Varying a nanobody against a bacterial nucleotidyltransferase domain

Let us begin with a phenylalanine. It sits on a helix of our target, a bacterial polymerase beta nucleotidyltransferase domain-containing protein, and the CDR2 loop of a nanobody gathers around its ring. Whenever I describe a structure or an effect on binding, I mean a computed prediction, with no measurement behind it.

Here is the target: MNQFGISDKSFQLLLDTFIHYTQVEEVILFGSRAKGNYKKGSDIDLAIKGKECSASLALTLQSYINEELPIPYTVDVIDYNSLNHKELKEHIDRVGIKFYKR

And here is the starting nanobody: QVQLVESGGGLVQPGGSLRLSCVASGFDDDDYNVQIYGWFRQAPGKEREGLSRIIITVVILTSYSDSVKGRFTISRDNAKNTVYLQMNSLKPEDTAVYYCARGKGLGLDESDYDYWGQGTQVTVSS

Predicted structure:
């Protein structure tokens, strides 16, 4: 169990997923797990970045992770560049932790 | 001009211990790049086999092959330029040339690794 409350097995499954999707250049952890105020049932909130990332790719990754991987967490995946929500972008910029960089 | 240099090999009796070091230099890493190092070995007449690997990111993750799990420990130093393999309870079948490798895959297959050291000999014999 790491400082984000994510098991080593689950963390490694997420890394393996992002390594194999070459469109993904960076992944940013945000939300309560990045802030350190998460609860046992808190989602894992991830933003993907990359020139070839899209909202469609984010949904594909989210579905794959939640439906196909043995991860006992709900994982939300969003595409950073597709966000129109300025406050959410600013939150990610302020508190986000680089989870993965290619 | 990236480089991996192994050291710490030698002759040891069965049941003994050795610590191998792998010094990495010339890689253009920042604090956020995922770094993956593996230890492999090759005995005479055999294929090179993966033993352990360490994934260095915002957290540190380790994995071991079944043949060495519980006897070998992979780690890194505080200066983040040296990866270690602590080998305990050594057996004659551990005799091999040991290699440090760096790559971008998570497995213990040679194909996951792009850069290789020259190797260091470990001999376990009475």
């Amino acid at each position: 169990m790491n400082q984000f409350g994510i098991s080593d097995k689950s963390f490694q499954l997420l890394l393996d997923t992002f390594i194999h999707y070459t469109q993904v250049e960076e992944v940013i952890l945000f939300g309560s797990r990045a802030k350190g105020n998460y609860k046992k049932g808190s989602d894992i909130d991830l933003a993907i970045k990359g020139k070839e990332c899209s909202a469609s790719l984010a949904l594909t990754l989210q579905s794959y992770i939640n439906e196909e991987l043995p991860i006992p967490y709900t994982v939300d995946v969003i595409d950073y560049n597709s966000l129109n929500h300025k406050e959410l972008k600013e939150h990610i910029d302020r508190v986000g932790i680089k989870f993965y960089k290619r | 001009q990236v480089q991996l240099v192994e050291s710490g090999g030698g002759l040891v009796q069965p049941g003994g211990s050795l610590r191998l070091s792998c010094v990495a230099s010339g890689f253009d890493d920042d604090d956020y790049n995922v770094q993956i190092y593996g230890w492999f070995r090759q005995a005479p007449g055999k294929e090179r086999e993966g033993l352990s690997r360490i994934i260095i990111t915002v957290v540190i993750l380790t994995s071991y092959s079944d043949s060495v799990k519980g006897r070998f420990t992979i780690s890194r130093d505080n200066a983040k330029n040296t990866v270690y393999l602590q080998m305990n309870s050594l057996k004659p079948e551990d005799t091999a040339v040991y290699y440090c490798a760096r790559g971008k895959g998570l497995g213990l297959d040679e194909s996951d690794y792009d850069y290789w050291g020259q190797g260091t000999q470990v001999t376990v014999s009475s």

Numbering is sequential along each chain, so it follows no antibody scheme. Our phenylalanine is target Phe11, and its helix also carries Asp8, Gln12, Leu15, Asp16 and Ile19. The site takes in a target loop with Asn2 and Phe4, and a strand from Ile97 to Lys101. From the nanobody, CDR1 meets the strand, CDR3 meets the helix, and CDR2 reaches helix, strand and loop.

All mutations are in the nanobody. Each mutant is built on, and compared with, the best design so far, which I call the incumbent. Try guessing as we go.

1. We start in CDR2 with p.Val58Ala. The valine rests against target Phe4 and Phe11. The mutation is expected to reduce affinity, and we keep the starting design. No reliable model of the complex emerges, so there are no new contacts to read, but alanine is probably too short to fill the space beside those rings.

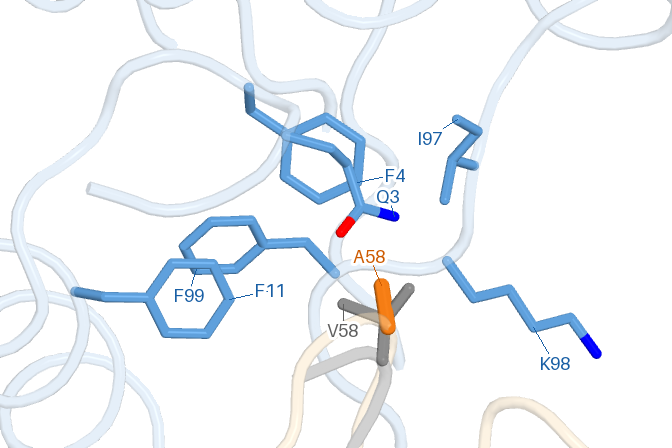
The p.Val58Ala site, with the old side chain gray, the new one orange, and target residues including Phe4 and Phe11 blue. Only one of the repeated predictions is pictured each time, with dashes for its possible hydrogen bonds; the description keeps to bonds found in a majority of the models.

2. Next come p.Val34Leu, p.Thr57Phe and p.Leu61His together. In CDR1, Val34 touches target Tyr100 and shares a backbone hydrogen bond with Lys101. In CDR2, Thr57 touches target Phe11 and hydrogen-bonds to the Phe99 backbone, while Leu61 covers target Asp8, Phe11 and Gln12. Computed binding goes down, and the nanobody's placement is uncertain. Losing the threonine hydroxyl may matter, but we cannot single out one mutation.

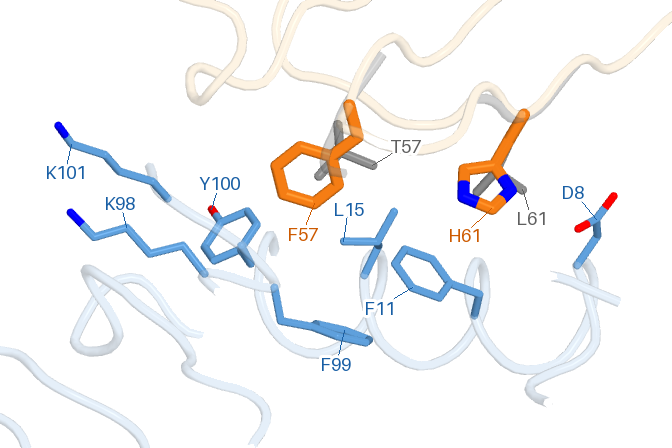
The p.Thr57Phe and p.Leu61His mutations, laid onto the incumbent's pose near target Asp8, Phe11 and Phe99.

3. Turn to CDR3 and p.Leu106Arg. The leucine lies along the target helix at Leu15, Asp16 and Ile19. This mutation is predicted to impair binding, and it yields no dependable structure. You might imagine arginine pairing with Asp16, but the neighbours are hydrophobic, and placing a charge against them plausibly costs more than such a pair would return.

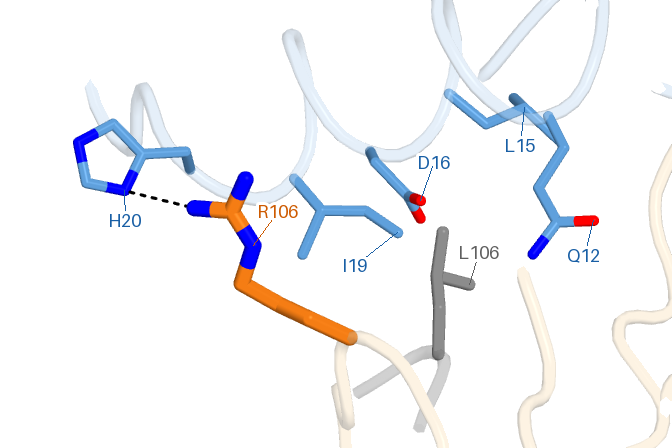
The p.Leu106Arg mutation beside target Leu15, Asp16 and Ile19.

4. Now we combine p.Asn33Gly, p.Val59Ile and p.Leu108Ile. Asn33 in CDR1 only grazes target Lys101 and Arg102, Val59 in CDR2 sits against target Asn2 and Phe11, and Leu108 in CDR3 has no consistent partner on the target. The combination is expected to reduce affinity. Without a trustworthy complex, contacts cannot tell us why.

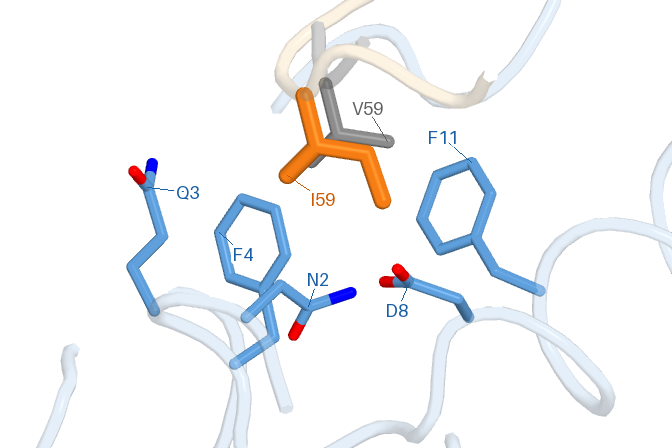
The p.Val59Ile mutation near target Asn2, Phe4 and Phe11.

5. With p.Val58Thr we revisit the valine beside target Phe4 and Phe11. Computed binding goes down, and the model settles on no clear arrangement. Threonine has nearly the shape of valine, with a hydroxyl replacing a methyl. Taken with the alanine result, this suggests that the position needs both bulk and a nonpolar surface.

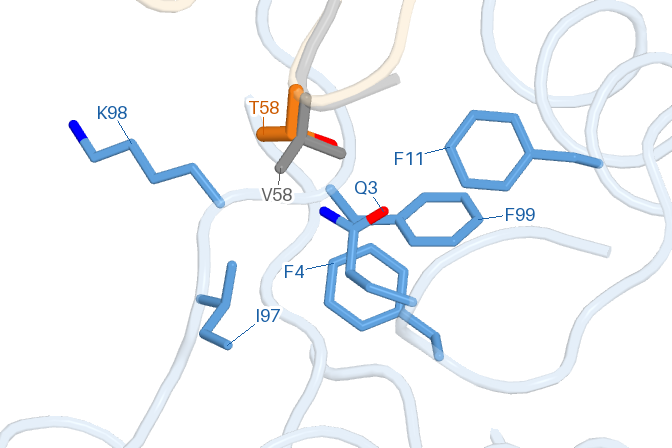
The p.Val58Thr mutation among target Phe4, Phe11 and Ile97.

6. Consider p.Val34Tyr, at the valine that meets target Tyr100 and pairs its backbone with Lys101. The mutation is predicted to impair binding. We cannot place the tyrosine with confidence, though a large, rigid ring could well push the two backbones out of hydrogen-bonding range.

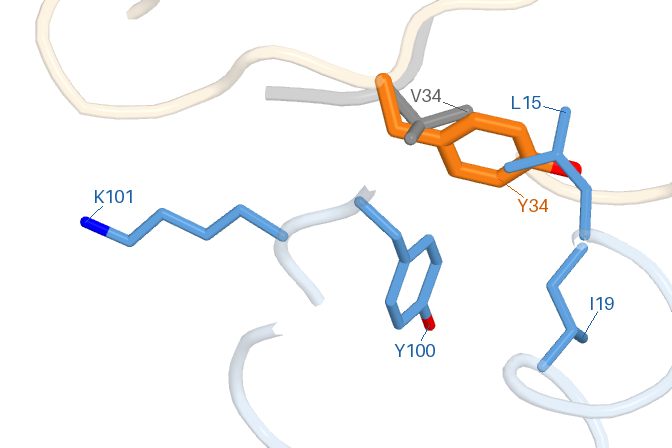
The p.Val34Tyr mutation near target Ile19, Tyr100 and Lys101.

7. The same exchange in CDR2 is p.Val59Tyr, where the valine contacts target Asn2 and Phe11. It is expected to reduce affinity, and the binding geometry is unresolved. Aromatic rings can stack, but only given room and a suitable angle, and I suspect this corner is too tight.

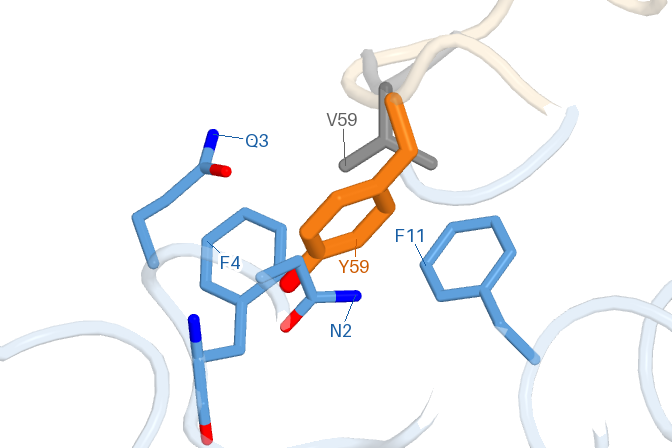
The p.Val59Tyr mutation, laid onto the incumbent's pose beside target Asn2, Phe4 and Phe11.

8. In CDR1, p.Tyr32Glu replaces a ring that leans on target Lys98 and Lys101. Computed binding goes down, with no convincing complex to inspect. An acid beside lysines sounds attractive, but exposed charges are already well served by water, so glutamate may gain too little by pairing with them.

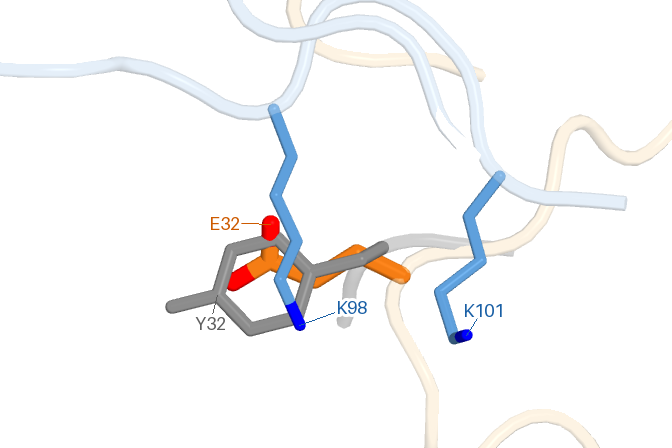
The p.Tyr32Glu mutation with target Lys98 and Lys101.

9. Back in CDR3, p.Leu106Ala shortens the side chain that covers target Leu15, Asp16 and Ile19. This is predicted to impair binding, and the new contacts are unclear. Alanine introduces no charge, so the simplest reading of both this and the arginine mutant is that leucine's hydrophobic packing is itself valuable.

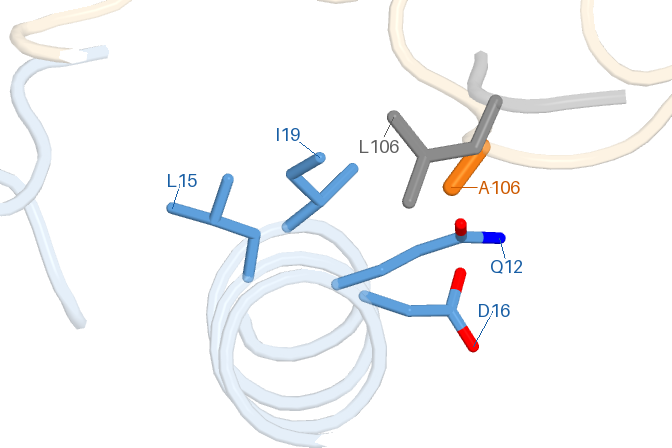
The p.Leu106Ala mutation facing target Leu15, Asp16 and Ile19.

10. Here p.Arg53His, p.Leu61Val and p.Leu106His all face the helix. Arg53 in CDR2 hydrogen-bonds to target Gln12, Leu61 touches target Asp8, Phe11 and Gln12, and Leu106 touches target Leu15, Asp16 and Ile19. The set is expected to reduce affinity, so the starting design remains the incumbent. No firm structure results. Shorter reach at 53 and 61, or added polarity at 106, could be responsible.

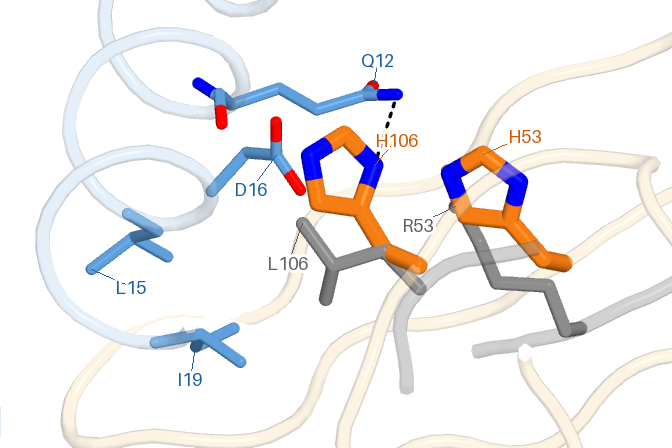
The p.Leu106His and p.Arg53His mutations along target Gln12, Leu15, Asp16 and Ile19.

11. With p.Tyr32Gly we remove the side chain lying against target Lys98 and Lys101. Computed binding goes up, and this mutant becomes the incumbent. Gly32 makes a backbone-to-backbone hydrogen bond with target Lys101. Glycine can adopt conformations that are difficult for tyrosine or glutamate, and that freedom probably lets CDR1 settle against the strand.

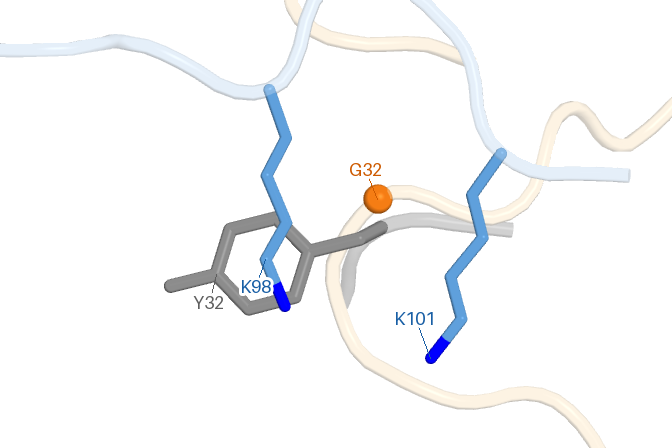
The p.Tyr32Gly mutation with target Lys98 and Lys101.

12. On that background come p.Gly32Tyr, p.Asn33Trp and p.Leu106Tyr. Gly32 has its bond to target Lys101, Asn33 now hydrogen-bonds to the backbone of target Arg102, and Leu106 still covers target Leu15, Asp16 and Ile19. The combination is predicted to impair binding severely, and no credible complex remains. Undoing the glycine presumably contributes, but we cannot separate that from the other large rings.

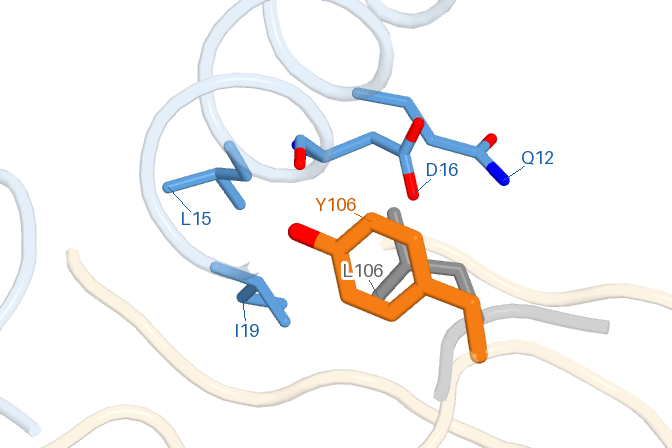
The p.Leu106Tyr mutation beside target Leu15, Asp16 and Ile19.

13. Now take p.Val34Leu, p.Ile55Val and p.Val59Leu. In the incumbent, Val34 touches target Tyr100, Ile55 in CDR2 just brushes target Gln12 and Leu15, and Val59 meets target Asn2 and Phe11. This mutant is expected to enhance affinity, and all three mutations carry forward. Leu34 spans target Ile19 and Tyr100 and bonds to the Lys101 backbone, Val55 skims target Leu15, and Leu59 adds target Phe4. Gly32 and Asn33 lose their hydrogen bonds, while Asn33 comes to rest on target Lys101 and Leu61 regains target Phe11. Bridging helix and strand may be the benefit of Leu34, although it did not rescue mutant 2 and is not isolated here.

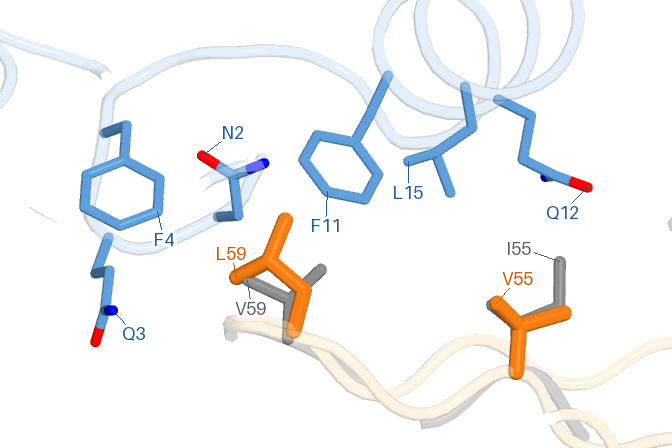
The p.Val59Leu and p.Ile55Val mutations near target Phe4, Phe11, Gln12 and Leu15.

14. We follow with p.Leu34Ile, p.Ile36Val and p.Leu61Ile. Leu34 engages target Ile19, Tyr100 and the Lys101 backbone, Ile36 in CDR1 makes no lasting target contact, and Leu61 lies over target Asp8, Phe11 and Gln12. Computed binding goes down sharply, and the nanobody cannot be placed reliably. Branching next to the backbone at 34 might disturb the fit, or the smaller residue at 36 might alter the loop's support. Notice how much conservative exchanges can matter together.

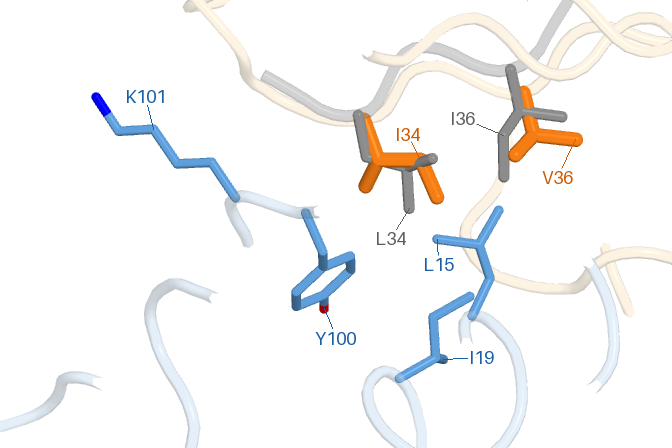
The p.Leu34Ile and p.Ile36Val mutations with target Ile19, Tyr100 and Lys101.

15. The single mutation p.Leu59Val restores valine where leucine touches target Asn2, Phe4 and Phe11. It is predicted to improve binding, giving us a new incumbent. Val59 keeps Asn2 and Phe11 but releases Phe4, and nanobody Leu61 loses target Phe11, so contacts do not explain the gain. Perhaps a beta-branched residue suits the loop's shape. We can also infer that mutant 13 owed its advantage to position 34, position 55 or both.

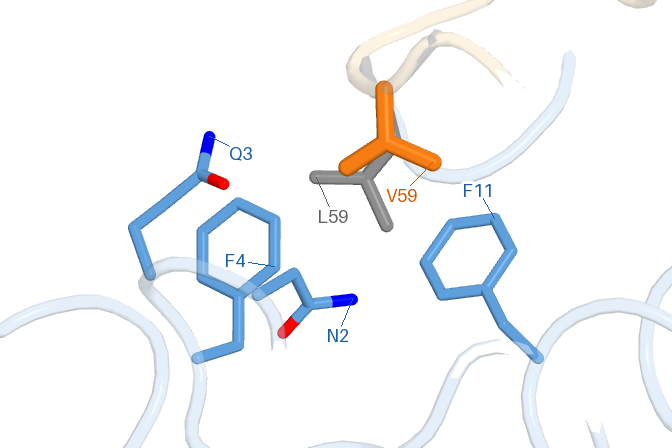
The p.Leu59Val mutation beside target Asn2, Phe4 and Phe11.

16. Now p.Val59Ile appears alone, adding a carbon to the side chain against target Asn2 and Phe11. Computed binding is essentially unchanged, and the incumbent stays. Isoleucine touches the same residues. It shares valine's beta branch, which leucine and tyrosine lack, and that may be why it is tolerated.

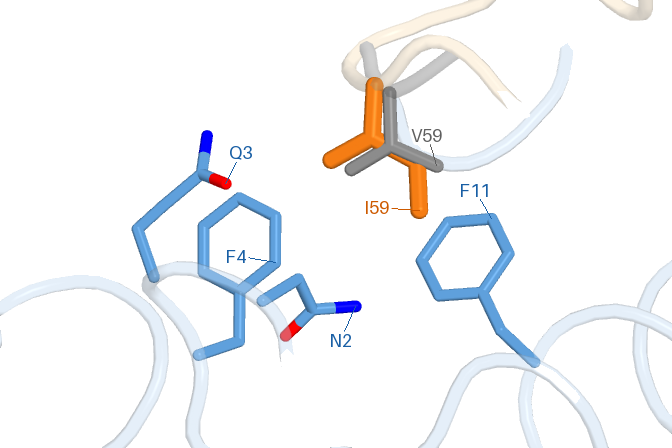
The p.Val59Ile mutation with target Asn2, Phe4 and Phe11.

17. This mutant joins p.Asp30Ser, p.Asn33Val and p.Leu61Ile. Asp30 in CDR1 forms a salt bridge with target Lys101, Asn33 lightly contacts target Lys101 and Arg102, and Leu61 rests on target Asp8 and Gln12. Affinity is expected to stay about the same, so we keep the incumbent. Ser30 hydrogen-bonds to target Lys101, Val33 lies against it, and Ile61 adds target Phe11. Gly32 also recovers its backbone bond, and Val58 reaches target Ile97. These gains may simply offset the lost salt bridge.

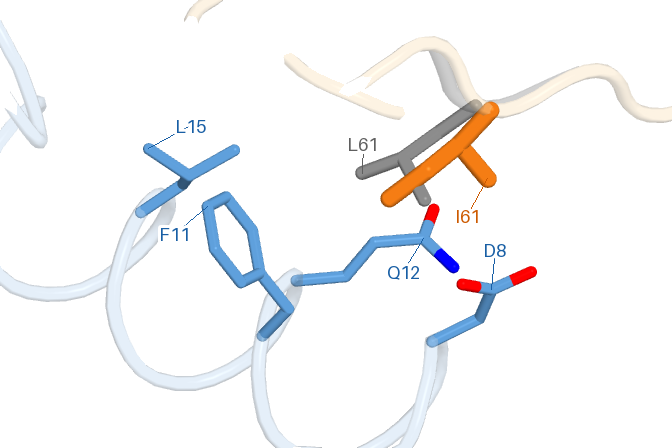
The p.Leu61Ile mutation over target Asp8, Phe11 and Gln12.

The best design overall is therefore mutant 15, which differs from the start by p.Tyr32Gly, p.Val34Leu and p.Ile55Val. Its computed binding is far better than that of the starting nanobody, although confidence in the modelled interface is only moderate.

Here is its sequence: QVQLVESGGGLVQPGGSLRLSCVASGFDDDDGNLQIYGWFRQAPGKEREGLSRIVITVVILTSYSDSVKGRFTISRDNAKNTVYLQMNSLKPEDTAVYYCARGKGLGLDESDYDYWGQGTQVTVSS

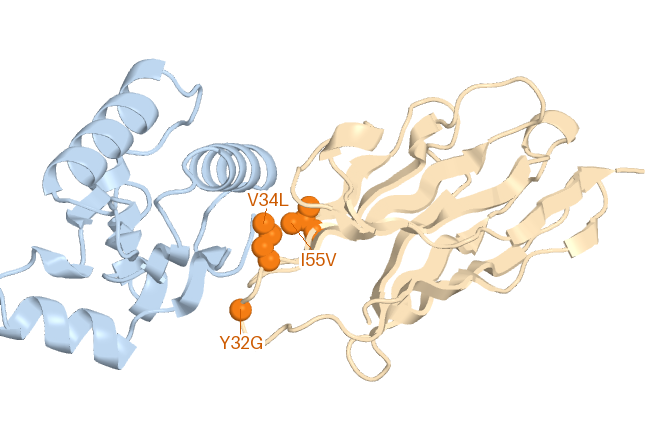
The whole final complex, with the target pale blue, the nanobody pale orange, and side chains that differ from the start as orange spheres.

So what does this target want from a binder? Around target Phe4 and Phe11, the predictions favor compact, nonpolar side chains: valine at nanobody position 58, and valine or isoleucine at 59. Against target Leu15 and Ile19, they favor leucine at 106. Along the strand, they favor glycine at 32 and a leucine at 34 that reaches from target Tyr100 to Ile19, with the caveat that Leu34 shares its credit with Val55.

The modelled interface also retains nanobody Arg53 bonded to target Gln12, Thr57 bonded to the target Phe99 backbone, and Leu61 on the helix, though none was changed alone. The salt bridge from nanobody Asp30 to target Lys101 appears replaceable, at least alongside other mutations.

As for what to avoid in the nanobody, the predictions disfavor alanine or threonine at 58, tyrosine at 34, tyrosine or leucine at 59, and alanine at 106. They also disfavor glutamate at 32 and arginine at 106, even though each has an opposite charge nearby on the target.